Biochemist: The target is a DUF985 domain-containing protein from Flavobacteriales.

Target sequence: MNKAEYWIDKLQLLPHPEGGWYKEVYRSEEEIQNDSLPHGFKGSRSYMTSIYFLLGKKDISRFHILGSDEIWYYNQGCSCTIHMIDKAGNYSNATAGPEGEMQVIIPNNTYFAAEVNPSKEADFILVSCAVAPGFDFQDFRLVEQQELEALCPTQRELISRFT

Starting minibinder: MSKEMKELIQEIRKESPKEPASDEEREEAKEVYKLIEEFEENEDDPEKSDEIMDKLYRLLQNMTYKKIRELVQKLMVAYIKSRQ

The two are predicted to dock like this:
């Protein structure tokens, strides 16, 4: 079944604060102590986490940032565009899915957002997202429009759509 | 704490496992109530509030008690919206 609703129900996905739907499927039990982590982390972190993440045709993933690296692995559906703005204010993007990459790397400390590119075959994307060091709610921030516009003034219209 | 968050916390406190309830559902509810109480006690400490919300986030992932899971999920969304 190639509908977003099928996967949301089958995988028991939850709404994500950034937008879309998710479910954590793995979290390392062992942790990296804070003094062995890069600056900016508070406390210890799991080695890694992995989630399912789904964007339907009416969903966006709003601009957010983590302190960890993240890889999106394409699983099913249409392609999506991932918009990235680094801390120096440089814009780039990548496409995950059939019309792009099977894996997209989002380096740590990168602001990023995403939208689906609907096709005749599907209007949703399902990916797996690996995060290392593991996801912790303390690291997650939605980013305000004015902050991003100050950082990357050349992308004001894009930023407006994804904040 | 926003009005929405206060209302959700009240709904969570009113929620209890119904028959037939598993031991897991009862323990999950107890953990949620404990974390909610801790959250309220630390309302003015942003770092502690983030830590408690991370514990709730992790608890949600394997929670079998669907109704409380839904309410806690809504609380987390409201918390993110209220955080500056």
């Amino acid at each position: 079944m190639n509908k977003a609703e099928y996967w949301i129900d089958k995988l028991q996905l939850l709404p994500h604060p950034e937008g879309g739907w998710y479910k954590e499927v793995y979290r390392s039990e062992e942790e990296i102590q804070n003094d062995s982590l890069p600056h900016g982390f508070k406390g210890s972190r799991s080695y890694m986490t992995s989630i399912y993440f789904l964007l339907g045709k009416k969903d966006i993933s709003r601009f957010h940032i983590l302190g960890s690296d993240e890889i999106w692995y394409y699983n099913q559906g249409c392609s999506c565009t991932i918009h990235m703005i680094d801390k120096a204010g440089n814009y780039s993007n990548a496409t995950a899915g059939p019309e792009g990459e099977m894996q997209v790397i989002i380096p740590n400390n990168t602001y990023f957002a995403a939208e689906v590119n609907p096709s005749k075959e599907a209007d949703f994307i399902l990916v797996s997202c690996a995060v290392a060091p593991g996801f912790d709610f303390q690291d997650f921030r939605l980013v305000e429009q004015q902050e991003l516009e100050a950082l990357c003034p050349t992308q004001r219209e894009l930023i407006s759509r994804f904040t | 704490m926003s009005k929405e968050m206060k209302e959700l916390i009240q709904e969570i406190r009113k929620e209890s496992p119904k028959e037939p309830a598993s031991d897991e559902e009862r323990e999950e509810a107890k953990e949620v109530y404990k974390l909610i109480e801790e959250f309220e006690e630390n309302e003015d400490d942003p770092e502690k509030s983030d830590e408690i919300m991370d514990k709730l986030y992790r608890l949600l992932q394997n929670m079998t008690y669907k109704k409380i899971r839904e309410l806690v999920q809504k609380l987390m969304v409201a918390y993110i919206k209220s955080r500056q």

Structural biologist: The structures and binding changes we discuss are computational predictions, not observations.

Biochemist: Does the binder mutant V77I/I80V bind more or less avidly than the starting design?

Structural biologist: More avidly, by prediction, so it becomes the incumbent. In helix 4, V77 has no lasting contact, whereas isoleucine reaches the target's P15 and P17. The smaller V80 still touches target P17, F137, F140 and L142, and binder Q84 now meets L142. Better nonpolar coverage probably helps, though neither substitution can be credited alone.

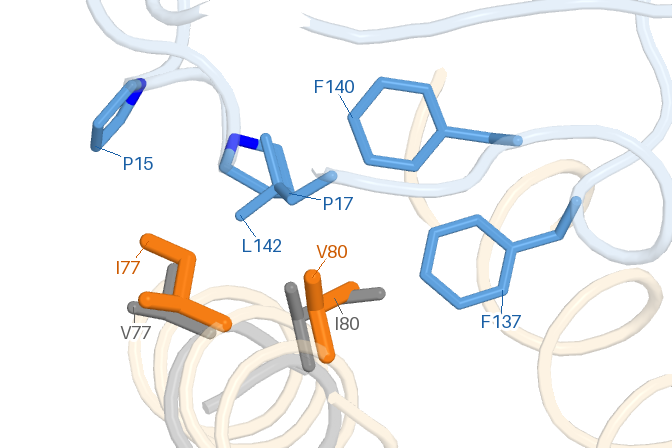
V77I/I80V beside target P15, P17, F137, F140 and L142, with old side chains gray, new ones orange and target residues blue. Each close-up shows one of several predicted models, with close polar atoms joined by dashes; the discussion ignores those that don't recur across predictions.

Biochemist: With Q61H, would the complex be more or less stable?

Structural biologist: Less stable, as modelled. In helix 3, histidine keeps glutamine's hydrogen bond to the target's E24 backbone but only rests against Y22. Losing the hydrogen bond to that tyrosine may be the cost.

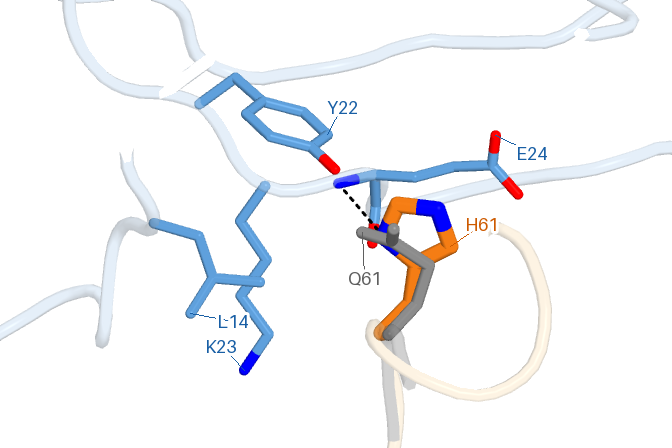
Q61H with target L14, Y22, K23 and E24.

Biochemist: How does D50E/Y57H/L60F/I77T alter the interaction?

Structural biologist: It is predicted to be greatly diminished. In the incumbent, Y57 lies against target Y22 and F135 and hydrogen-bonds to E24, while I77 covers two target prolines. The mutant cannot be placed reliably, so its contacts offer no explanation.

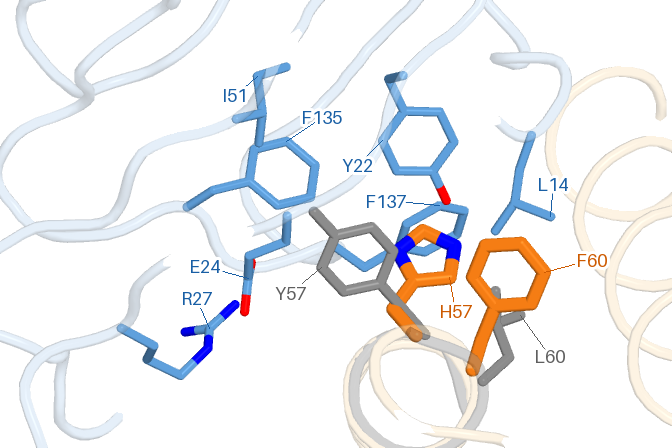
Y57H/L60F laid onto the earlier pose, near target L14, Y22, E24 and F135.

Biochemist: Does E47K/R58M/M76Q/V80F bind more or less avidly?

Structural biologist: Far less avidly, the prediction says, with no trustworthy arrangement. E47K puts a positive charge near target K42, R58M removes a salt bridge to target D136, and the others change residues touching target F137. Any could contribute.

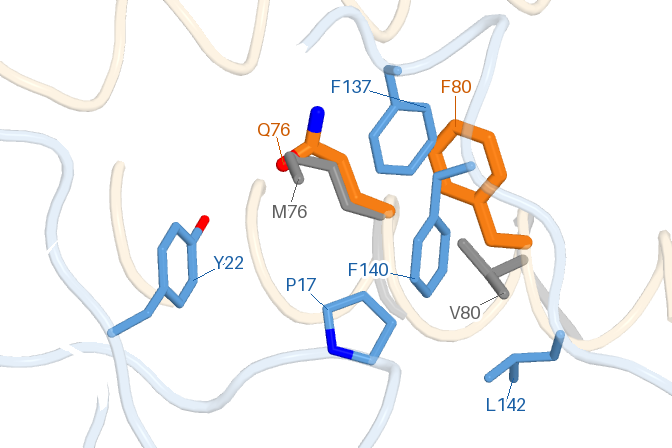
M76Q/V80F laid onto the earlier pose, near target P17, F137, F140 and L142.

Biochemist: Would Q73A make the complex more or less stable?

Structural biologist: Much more stable in the model, and it is carried forward. This helix 4 glutamine hydrogen-bonds to target Y22 and the P15 backbone. Alanine gives up both bonds but stays against L14 and P15, while binder R69 gains a hydrogen bond to the target's Q12 backbone and binder I77 reaches target H16. I infer that a small side chain lets the helix settle more snugly.

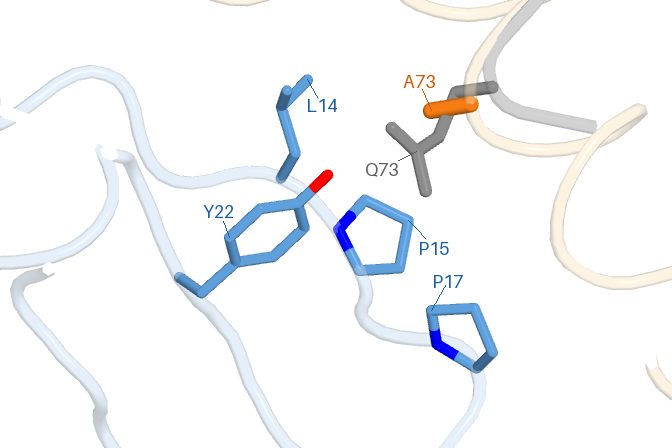
Q73A with target L14, P15, P17 and Y22.

Biochemist: What does R58E/L60I/K66N/Q84G do to the interaction?

Structural biologist: It sharply diminishes the computed interaction, leaving the binder's placement uncertain. R58E turns the salt-bridge partner of target D136 into a like charge, and Q84G removes a side chain touching target L142 and E144. The four effects cannot be separated.

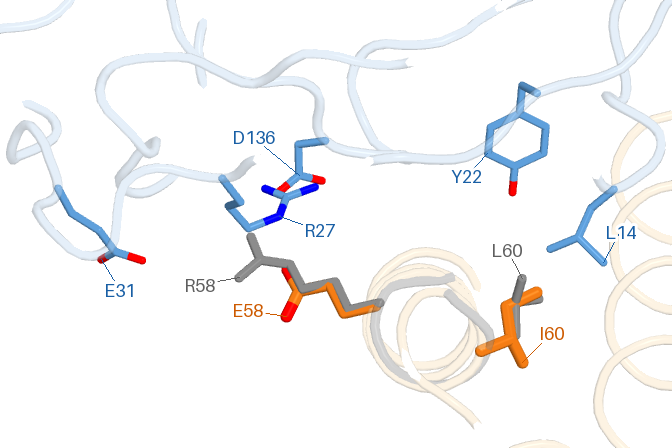
R58E/L60I with target L14, Y22, R27 and D136.

Biochemist: Is binding more or less avid with E47D?

Structural biologist: About equally avid, by prediction, so the incumbent stays. The shorter acid in helix 3 loses its packing against target K42 but keeps the salt bridge, suggesting that length matters little here.

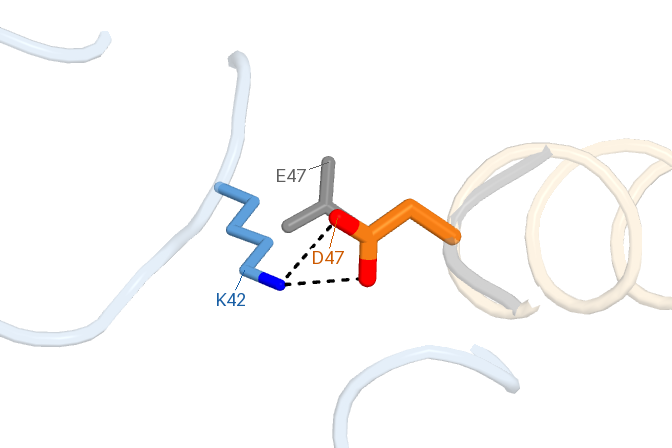
E47D with target K42.

Biochemist: If R69Q/Y79W goes in, is the complex more or less stable?

Structural biologist: Predicted stability falls. Q69 still touches target L14 and no longer puts a positive charge near K23, but the bond to the Q12 backbone is gone. W79 stays on target F137, and binder K66 gains a hydrogen bond to target Q12. Either substitution could be responsible.

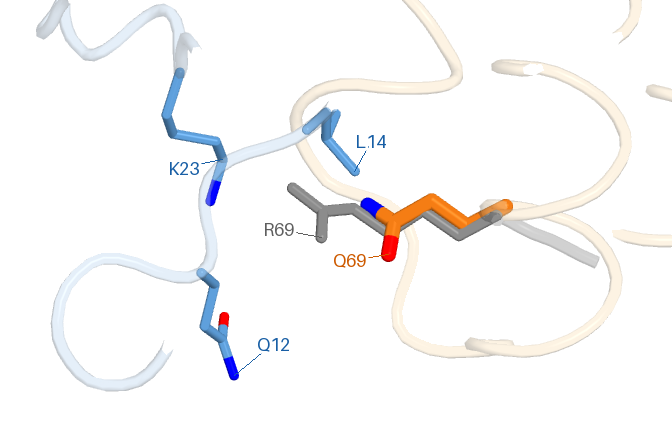
R69Q with target Q12, L14 and K23.

Biochemist: How does R83Y/Q84D change the interaction?

Structural biologist: It is greatly diminished in the model. At the binder's C terminus, R83 hydrogen-bonds to the target's F140 backbone, and Q84 leans on target L142 and E144. Neither replacement holds a contact, so this end seems to lose its anchor.

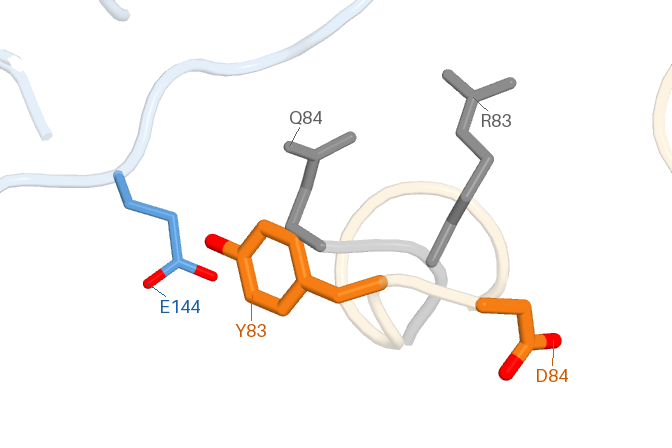
R83Y/Q84D near target E144, with the old binder laid onto the new pose.

Biochemist: Does M76I/Q84W bind more or less avidly than the incumbent?

Structural biologist: Less avidly, as computed. I76 still touches target F137, and W84 target L142 and E144, but binder A73 loses target P15. That hints at a shifted fit without showing which substitution causes it.

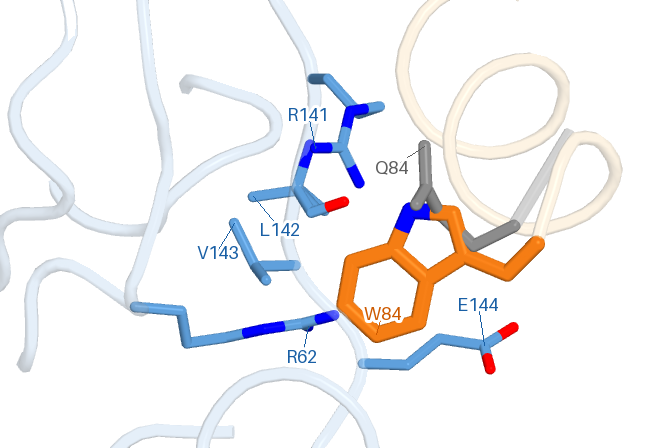
Q84W with target R62, L142 and E144.

Biochemist: With Y79W alone, would the complex be more or less stable?

Structural biologist: Less stable, by prediction. Tyrosine in helix 4 sits against target F137, which tryptophan only grazes. Binder M53 also loses F137, and binder D54 loses its packing on target D136 and its bond to the F137 backbone. Among these particular neighbours, the larger ring apparently disturbs the fit.

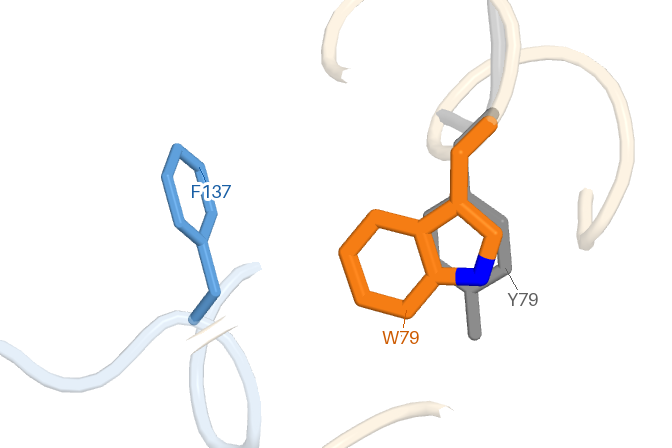
Y79W with target F137.

Biochemist: How does E47R/I77T/V80I/R83K affect the interaction?

Structural biologist: The modelled interaction is much weaker. R47 cannot form the salt bridge to target K42, T77 keeps target P17 but loses P15 and H16, and K83 drops the bond to target F140. I80 retains valine's partners, while A73 loses target P15. Several losses probably add up.

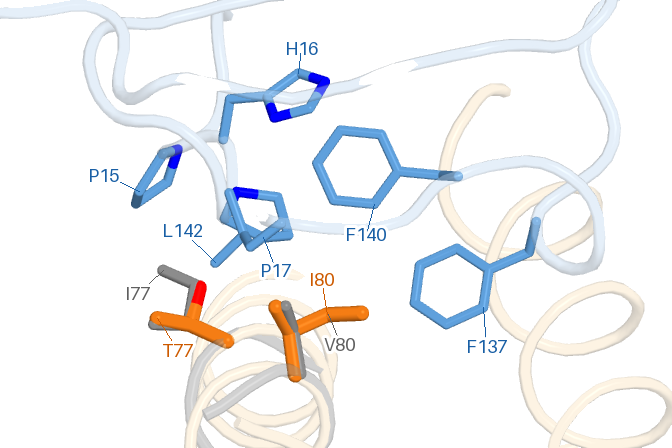
I77T/V80I with target P15, H16, P17, F137, F140 and L142.

Biochemist: Does V80T bind more or less avidly?

Structural biologist: Predicted binding is about equal, and valine stays. Threonine loses target F137 but keeps P17, F140 and L142, perhaps because its branched shape resembles valine's despite the hydroxyl.

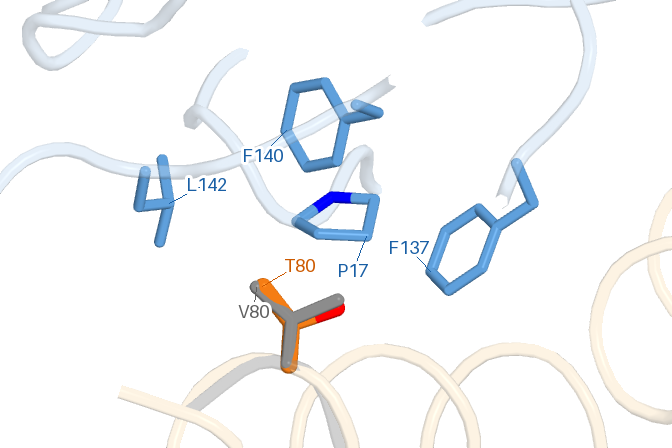
V80T with target P17, F137, F140 and L142.

Biochemist: Would R58W leave the complex more or less stable?

Structural biologist: Far less stable, as modelled, with no dependable binding geometry. Arginine in helix 3 lies along target R27, despite their like charges, and pairs with target D136. A bulky, rigid ring may fit poorly among those charged residues.

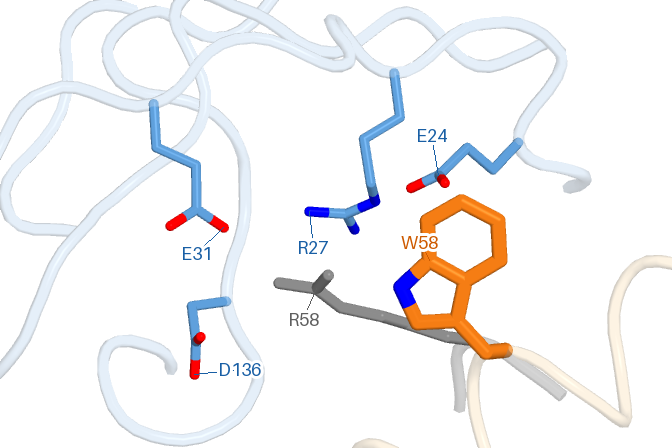
R58W with target E24, R27, E31 and D136.

Biochemist: What happens to the interaction with M53L/L60T/R69Y/I77R?

Structural biologist: It is predicted to weaken greatly, and the mutant's contacts cannot be assigned. L60T and I77R put polar groups where nonpolar ones meet target L14 and the P15 to P17 stretch. That is a plausible cost, but the other substitutions may matter too.

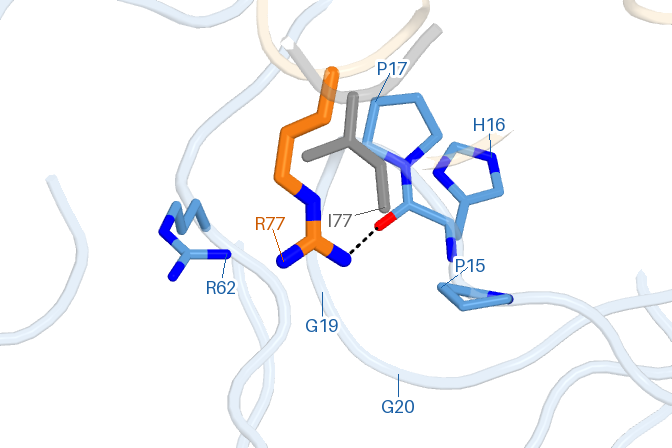
I77R with target P15, H16, P17 and R62.

Biochemist: Does D50I/D54N/E70M/Y79W bind more or less avidly?

Structural biologist: More avidly, by prediction, and all four join the incumbent. I50 touches target F137 as well as Q138. N54 replaces a like-charge encounter with target D136 by a hydrogen bond, and M70 reaches target P15, where glutamate had no steady partner. W79 rests on target F137, whose backbone gains a bond from binder R83, although binder M53 loses F137 and R58 its salt bridge. Since Y79W alone is unfavourable, its companions probably accommodate or outweigh it.

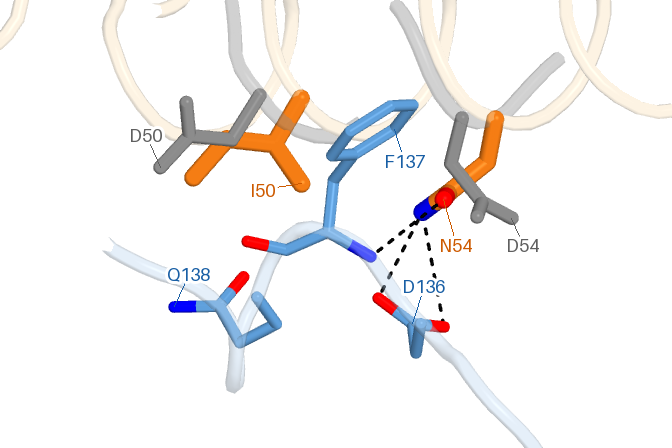
D50I/D54N with target D136, F137 and Q138.

Biochemist: With A73P, is the complex more or less stable?

Structural biologist: Less stable in the prediction. Proline keeps target P15, but both it and binder L60 lose target L14. Lacking a backbone amide hydrogen, proline may distort helix 4.

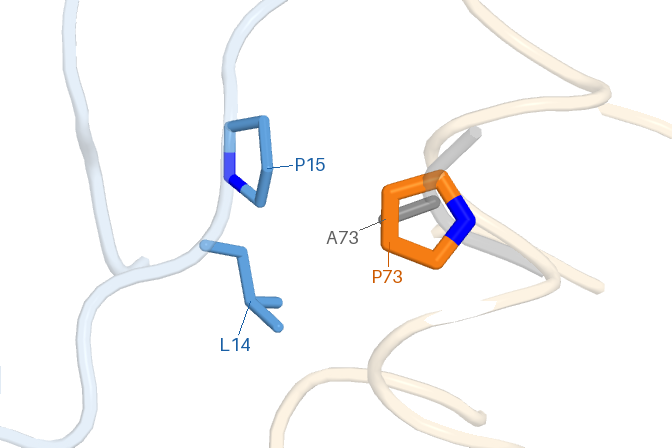
A73P with target L14 and P15.

Biochemist: Which design is best overall?

Structural biologist: The one carrying D50I/D54N/E70M/Q73A/V77I/Y79W/I80V. It is predicted to bind far better than the start, with a confidently modelled interface.

Its sequence: MSKEMKELIQEIRKESPKEPASDEEREEAKEVYKLIEEFEENEDDPEKSIEIMNKLYRLLQNMTYKKIRMLVAKLMIAWVKSRQ

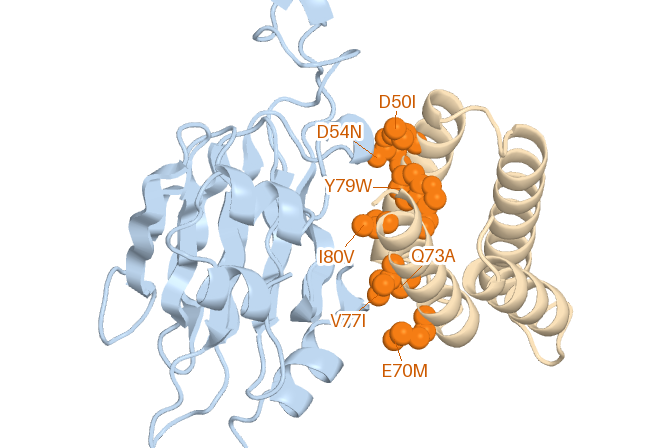
The whole final complex, with the target pale blue, the binder pale orange and side chains that differ from the start as orange spheres.

Biochemist: What does this target want from a binder?

Structural biologist: The predictions favour nonpolar cover for two target patches. Against L14 to P17, they favour alanine at binder position 73, the clearest single gain, surrounded by L60, M70 and I77. Around target F137, F140 and L142, the best binder uses I50, M76, W79 and a small branched residue at 80, valine or threonine. Several of these arrive together, so their individual worth is uncertain.

Polar binder residues complete the interface: an acid at 47 for target K42, N54 for target D136, Y57 and Q61 for target Y22 and E24, and R69 and R83 for the target backbone. Arginine is best kept at 58, even though its salt bridge is absent from the best design.

The predictions argue against proline at 73, histidine at 61, tryptophan at 58 and Y79W on its own. Mutants with a polar residue at 77 or without R83 also fare badly, though always alongside other substitutions.